User: What is the starting design, and how does it sit on its target?

The target, a DUF1871 family protein from Sphingomonas: MIPKLEAIKHLFLHEWDPIGVVEFPEAADEYDSYALRVFTALHSGATEQDIADYLTWLELDHMGLSVSSGRSEAIACKVIEIHASVPSA

The starting binder, a nanobody: QVQLQESGGGLVQPGGSLRLSCAASGRGFSTRIASWFRQAPGKEREFVATAFASGALTFYADSVQGRFTVSRDNAKNTVYLQMNSLKPEDTAVYYCAIASKHYTEGGYDYWGQGTQVTVSS

Predicted complex (target, then binder):
Amino acid sequence: MIPKLEAIKHLFLHEWDPIGVVEFPEAADEYDSYALRVFTALHSGATEQDIADYLTWLELDHMGLSVSSGRSEAIACKVIEIHASVPSA
Amino acid sequence: QVQLQESGGGLVQPGGSLRLSCAASGRGFSTRIASWFRQAPGKEREFVATAFASGALTFYADSVQGRFTVSRDNAKNTVYLQMNSLKPEDTAVYYCAIASKHYTEGGYDYWGQGTQVTVSS
């Protein structure tokens, strides 16, 4: 169990959730691969803007959704807060 | 205003490797998404890979995942595509592109002229 990664997974499911699957327990891992990618990228120096752009890219180009104004930026800000305050191991 | 120039294309045997470069001139490169696309004869242009602004985060089309690596050097205003384990299906003109300043609208503001990659025995 990696506390920082679990915090990012929780954030993506409960606050980002662009598909709207939080109410379905069998879909609780829907965003885990994206959370893992972000977690790994933070240790390689990914910036808040990188994360916001990645989330928007996933919504537009991967999921085929319309972009919610400001959501990607708000979630990226919280990812950076988690990175600064939650241990990796 | 950004001008893009691709280089590094050529003829290579199946299983071979090539490294494409895309040199950008102008300002704003280091704050924007840089992407590679390709277009084979008779087909629509397709996405290949993206390097987000810092280069620490990347994304790949399924068809190239594990074989291609996108990277960038913001000090040199250059984005690269390392192509390994090349297949005949990778034959195409490869384009680099720089995304719009406001990516939430989608799209790409600047495109290179393209460089031909041909994979044939």

Model: The structures and binding effects here are all model predictions, and experiments might show something different. Numbering is sequential along each chain, without an antibody scheme.

The binder lies against a mostly helical surface. In its CDR2 loop, Ala53 and Ser54 hydrogen-bond to target Asp50, and Thr58 to target Arg37. Binder Phe52 and Leu57 rest on target Tyr54, while framework Phe47, CDR2's Phe52 and Phe59, and CDR3's Tyr103 meet target Trp57.

User: What do alanine in place of Ser54 and methionine in place of Tyr103 do to the complex's strength?

Model: They are predicted to weaken it greatly, leaving no reliable pose. Ser54 bonds to target Asp50 through backbone and side chain, while Tyr103 bonds to target Asp61. Both replacements remove a hydroxyl, so either could be responsible.

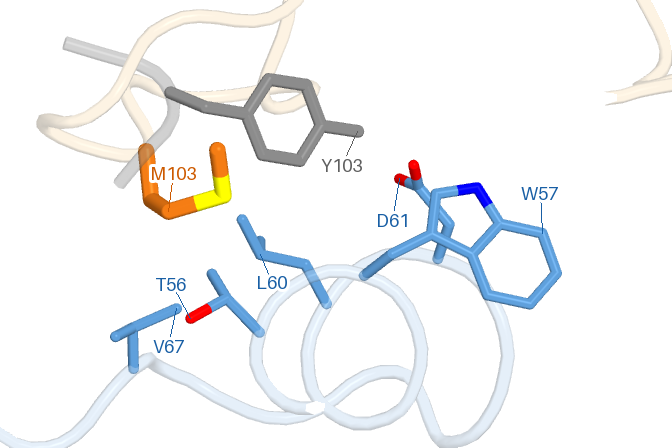
Methionine in place of Tyr103 near target Trp57 and Asp61, with the old side chain gray, the new orange and target residues blue. These views use one predicted model apiece and draw its polar contacts as dashes; a bond that most other predictions lack is treated as absent in the text.

User: True or false: alanine in place of Leu57 makes a weaker binder.

Model: True, it is predicted to be far weaker, with no trustworthy pose. Leucine nestles among target Arg37, Ala41, Asp50 and Tyr54, a space that alanine's methyl is probably too small to fill.

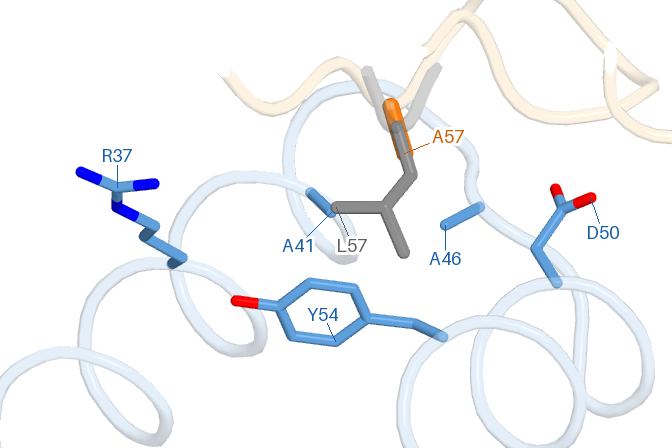
Alanine in place of Leu57, near target Arg37, Ala41 and Tyr54.

User: Suppose we introduce proline in place of Ala53 and arginine in place of Lys101. What happens to binding?

Model: Predicted binding increases, making this the running best. Proline trades a backbone hydrogen bond to target Asp50 for packing against the target's Asp50 and Asp53, and may stiffen the loop. In CDR3, neither residue at 101 keeps a lasting contact here. This step cannot divide the credit.

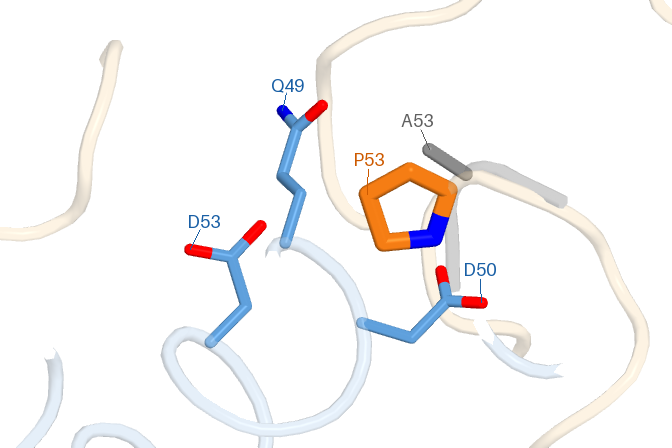
Proline in place of Ala53, near target Gln49, Asp50 and Asp53.

User: Imagine changing the running best only by isoleucine in place of Thr50. How would affinity compare?

Model: Predicted affinity is much higher, and isoleucine is carried forward. This CDR2 threonine only grazes target Trp57, whereas isoleucine packs against it. A larger nonpolar side chain probably suits the indole ring, even though binder Phe47 loses touch with it.

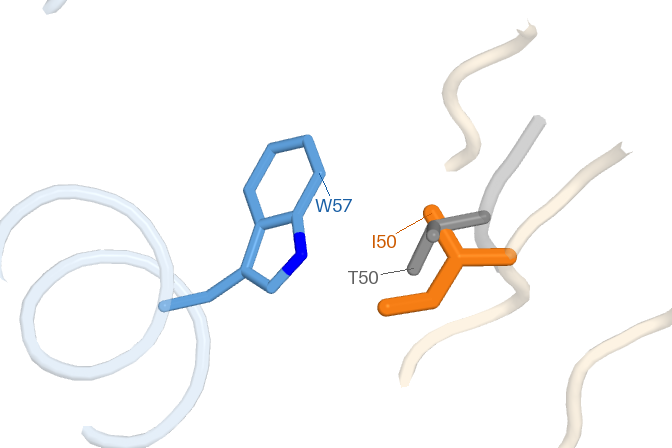
Isoleucine in place of Thr50, beside target Trp57.

User: Say what lysine in place of Ala56 does to the interaction.

Model: Nothing notable is predicted, so the running best stands. This CDR2 alanine touches target Ser44 and Ala46. Lysine adds Gly45 but forms no salt bridge.

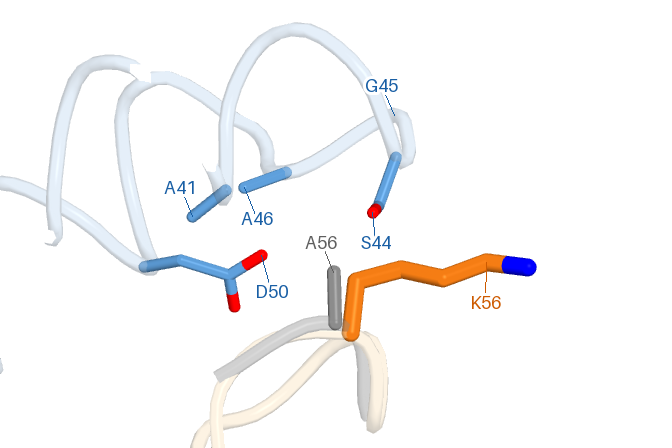
Lysine in place of Ala56, near target Ser44, Gly45 and Ala46.

User: What does aspartate in place of Thr31 do to the complex's strength?

Model: Little changes in the prediction, and threonine stays. Neither residue at this CDR1 position maintains contact with the target, which may explain the indifference.

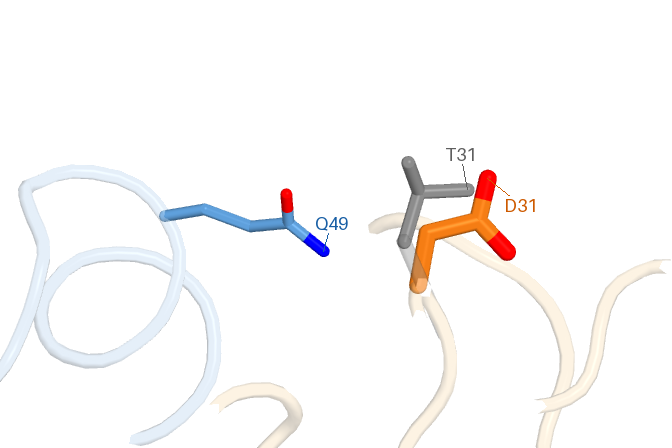
Aspartate in place of Thr31, with target Gln49.

User: True or false: tyrosine in place of Leu57 with leucine in place of Thr58 weakens binding.

Model: True, predicted binding falls sharply and no dependable pose emerges. Tyrosine may crowd Leu57's space beside target Ala41 and Tyr54, or leucine may disturb Thr58's backbone bond to target Arg37.

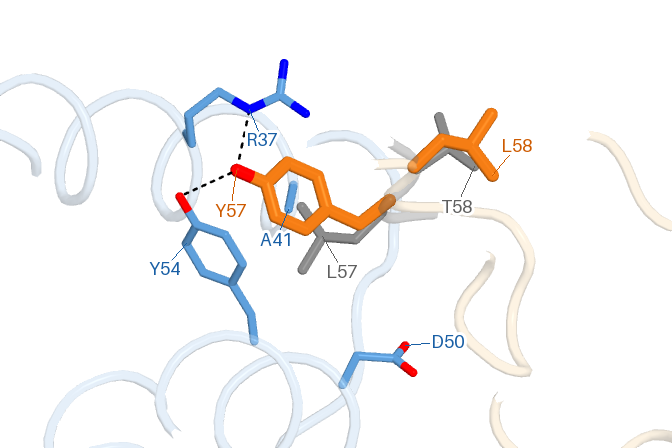
Tyrosine in place of Leu57 and leucine in place of Thr58, near target Arg37 and Tyr54.

User: Suppose tyrosine goes in place of Ser54. What happens?

Model: Predicted binding decreases steeply, and the pose becomes uncertain. Tyrosine keeps a hydroxyl, but at the end of a bulky ring, probably too distant to reproduce serine's close bond with target Asp50.

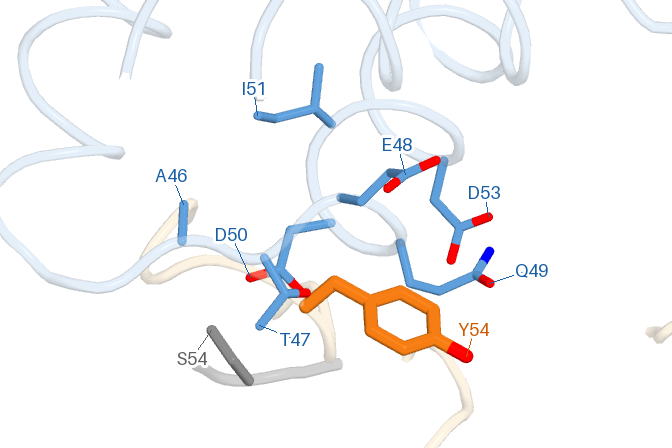
Tyrosine in place of Ser54, laid onto the earlier pose near target Thr47 and Asp50.

User: How would affinity compare with tryptophan in place of Phe52 and methionine in place of Leu57?

Model: It is predicted to be much lower. Tryptophan keeps phenylalanine's partners, the target's Asp50, Asp53, Tyr54 and Trp57, but methionine loses target Arg37, and binder Phe59 leaves Tyr54. Either new shape could spoil the fit.

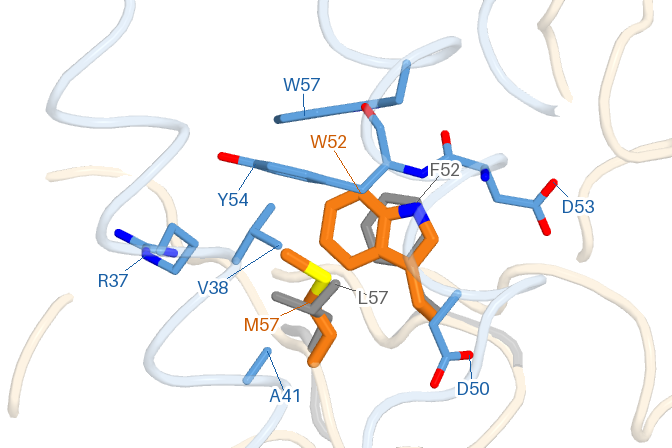
Tryptophan in place of Phe52 and methionine in place of Leu57, near target Arg37, Tyr54 and Trp57.

User: Say what tyrosine in place of Pro53 does to the interaction.

Model: It loosens the predicted interaction. Packing on target Asp50 gives way to a backbone hydrogen bond, and binder Arg32 gains a salt bridge to target Asp53. These gains don't explain the decline; proline's rigidity may matter more.

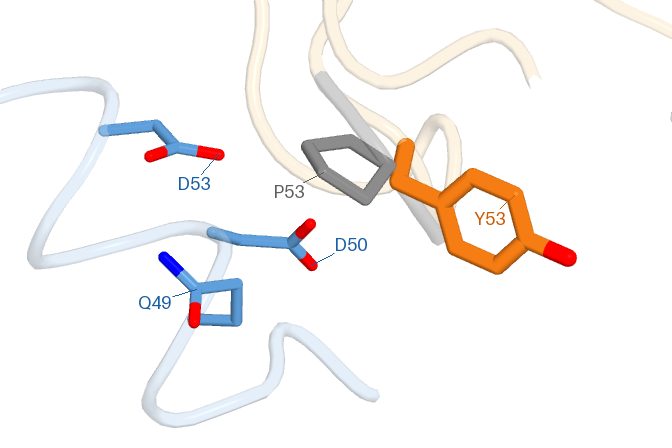
Tyrosine in place of Pro53, near target Gln49, Asp50 and Asp53.

User: What do lysine in place of Ala56 and glycine in place of Glu105 do to the complex?

Model: They strengthen it in the prediction, and both enter the running best. Lysine again reaches target Gly45, while CDR3 position 105 only brushes target Leu60, before and after. Since lysine alone was neutral, glycine or the pairing probably helps, perhaps by removing negative charge near an acidic surface.

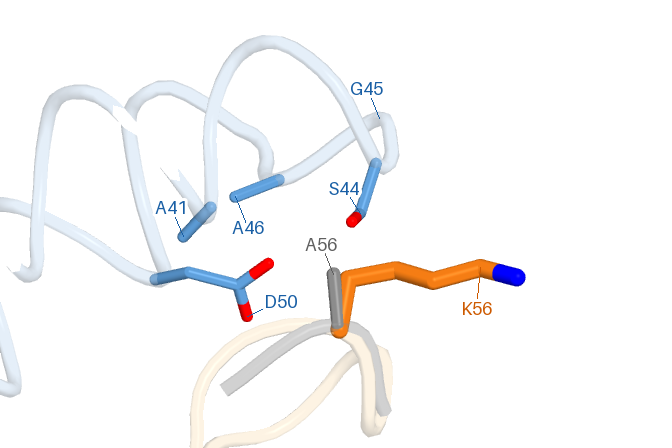
Lysine in place of Ala56, beside target Ser44, Gly45 and Ala46.

User: True or false: threonine in place of Ile50 with proline in place of Gly105 weakens binding.

Model: True, and the predicted loss is large. Proline packs against target Leu60, but threonine hardly reaches target Trp57, and binder Thr58 loses its bond to target Arg37. Giving up isoleucine probably contributes, though proline may too.

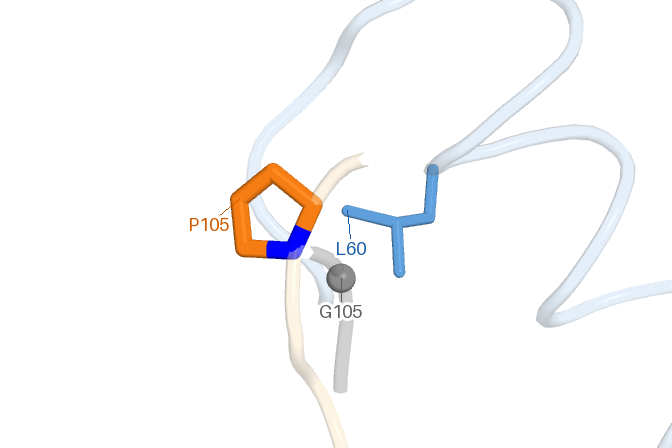
Proline in place of Gly105, beside target Leu60.

User: Suppose we introduce phenylalanine in place of Tyr103. What happens?

Model: Predicted binding decreases. The ring moves from target Leu60 to the target's Thr56 and Trp57, while binder Phe47 loses that tryptophan. The hydroxyl may help position the ring, although it has no steady hydrogen bond to the target in the running best.

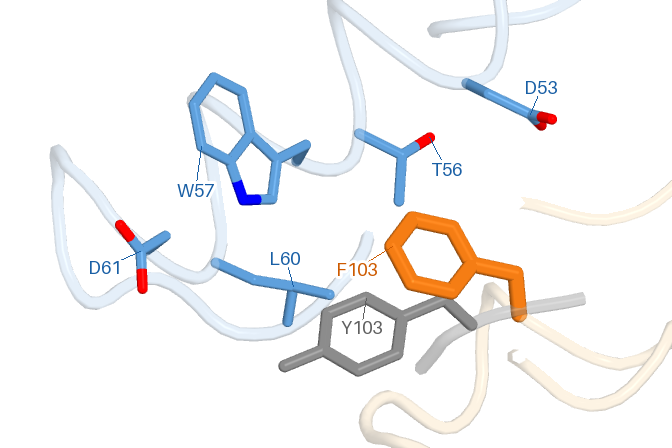
Phenylalanine in place of Tyr103, near target Thr56, Trp57 and Leu60.

User: Imagine alanine in place of Pro53 together with phenylalanine in place of Tyr103. How would affinity compare?

Model: Predicted affinity is far below the running best's. Phenylalanine shifts as before, and alanine swaps packing for a backbone bond to target Asp50. The drop exceeds that with phenylalanine alone, again suggesting that proline is worth more than this bond.

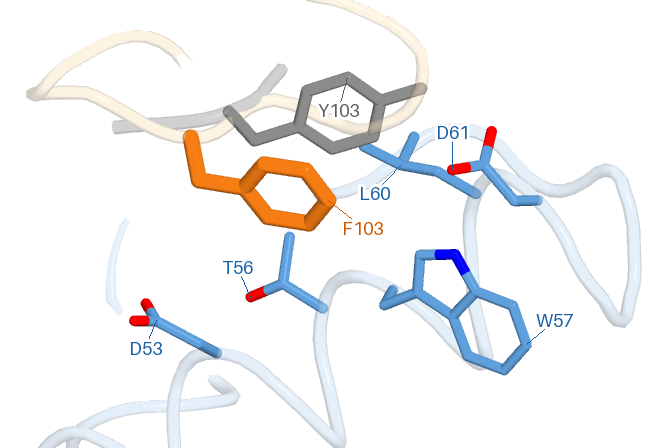
Phenylalanine in place of Tyr103, with target Thr56, Trp57 and Asp61.

User: Say what serine in place of Phe52 and methionine in place of Arg101 do to the interaction.

Model: They are predicted to loosen it greatly, with no convincing pose. Serine cannot cover the target's Tyr54 and Trp57 as a ring does, and methionine cannot reproduce the hydrogen bond Arg101 now makes to target Gln49. Either loss could matter.

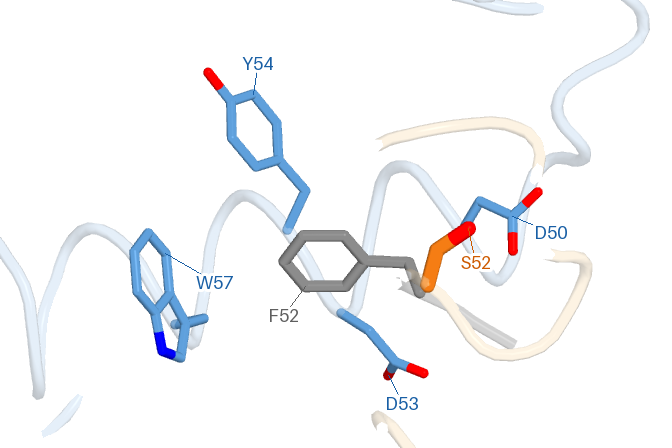
Serine in place of Phe52, laid onto the earlier pose near target Tyr54 and Trp57.

User: What does phenylalanine in place of both Tyr103 and Gly105 do to the complex?

Model: It weakens the modelled complex. Position 103 leaves target Leu60 and finds no stable partner, while Phe105 merely skims the target's Leu60 and Val67. The extra ring apparently fails to offset the loss of tyrosine.

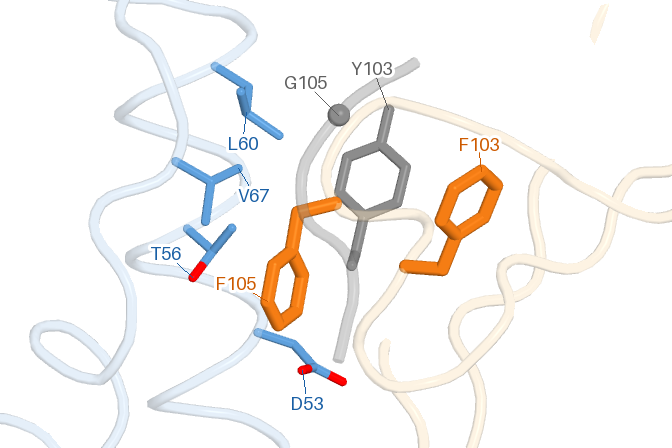
Phenylalanine in place of Tyr103 and Gly105 near target Leu60 and Val67, with the old binder laid onto the new pose.

User: True or false: threonine in place of both Ile50 and Ser54 weakens binding.

Model: True, predicted binding is weaker. Thr54 retains serine's bonds to target Asp50, and Thr50 still meets target Trp57, but binder Phe52 loses Asp50. Losing isoleucine could explain the decline, so threonine's own effect at 54 is unresolved.

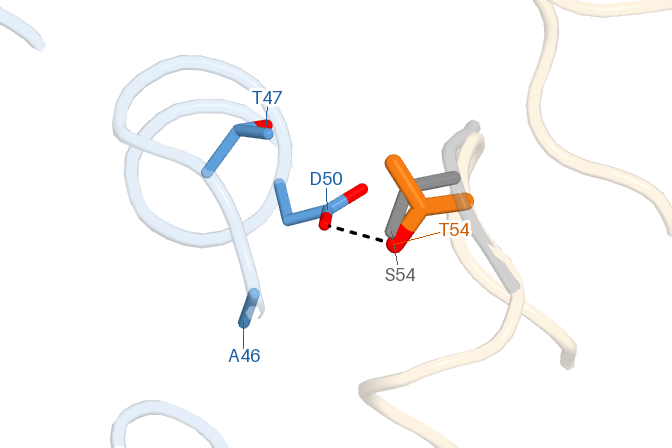
Threonine in place of Ser54, near target Ala46, Thr47 and Asp50.

User: Suppose serine goes in place of Lys56 and tyrosine in place of Thr58. What happens?

Model: Predicted binding decreases greatly, without a credible pose. Lys56 lies along target Ser44 through Ala46, and Thr58's backbone bonds to target Arg37. Since small alanine is tolerated at 56, tyrosine is the likelier cause, though it is not isolated.

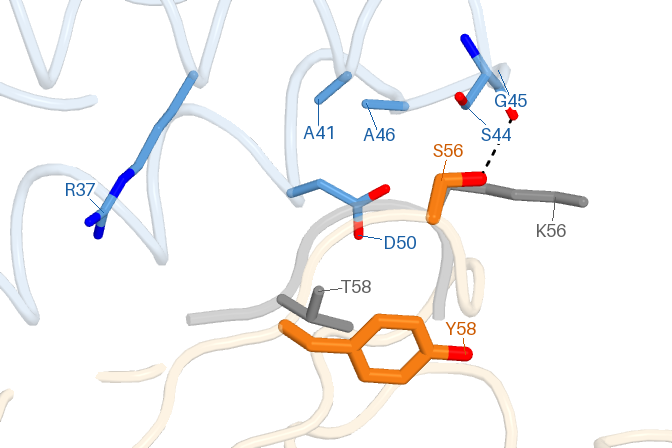
Serine in place of Lys56 and tyrosine in place of Thr58, near target Arg37, Ser44 and Ala46.

User: How would affinity compare with only valine in place of Ser54?

Model: It is predicted to be much lower, with no settled pose. Valine resembles threonine in shape but has no hydroxyl to offer target Asp50. Only serine and threonine retain a pose here, suggesting a need for a short hydrogen-bond donor.

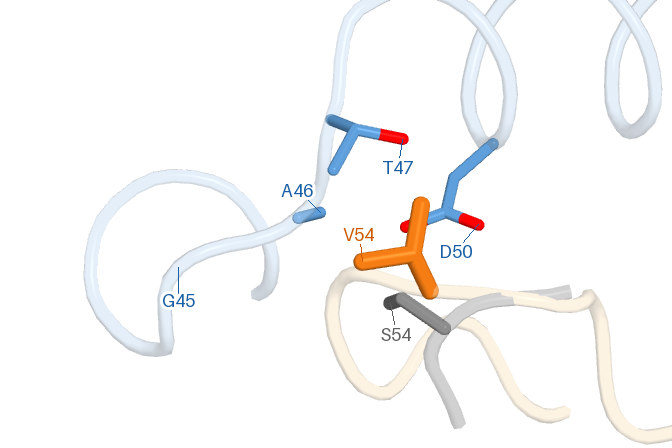
Valine in place of Ser54, laid onto the earlier pose near target Thr47 and Asp50.

User: Which design is best overall?

Model: The one carrying Ile50, Pro53, Lys56, Arg101 and Gly105. It is predicted to bind far better than the start, with a confidently modelled interface.

Its sequence: QVQLQESGGGLVQPGGSLRLSCAASGRGFSTRIASWFRQAPGKEREFVAIAFPSGKLTFYADSVQGRFTVSRDNAKNTVYLQMNSLKPEDTAVYYCAIASRHYTGGGYDYWGQGTQVTVSS

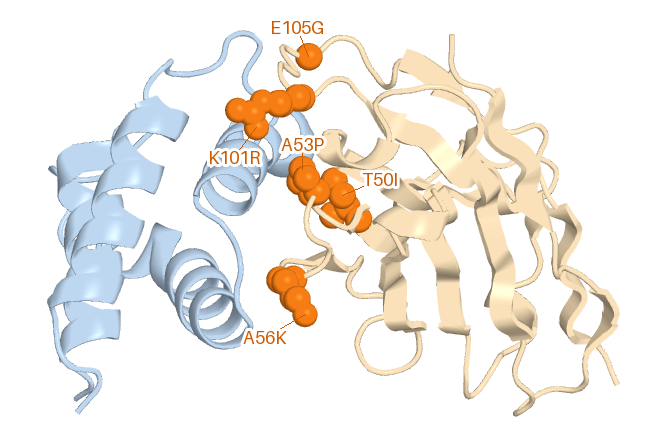
The final complex, with the target pale blue, the binder pale orange and side chains that differ from the start as orange spheres.

User: What does this target want from a binder?

Model: The predictions favor a closely fitted CDR2: nonpolar Ile50 against target Trp57, a short hydroxyl side chain at 54 for target Asp50, and rigid Pro53 beside it. Leu57 fills the space by target Ala41 and Tyr54. They also support keeping aromatic Phe52 over the target's Tyr54 and Trp57, and Thr58 by target Arg37, though those were only changed in pairs. In CDR3 they favor Tyr103 against target Leu60 and, less certainly, Arg101 by target Gln49 and Gly105 paired with Lys56.

They disfavor bulky or nonpolar residues at 54, shrinking Leu57, replacing Pro53 with alanine or tyrosine, and removing Tyr103's hydroxyl. Larger side chains at 52, 57 and 58 also appear only in designs predicted to bind much more weakly.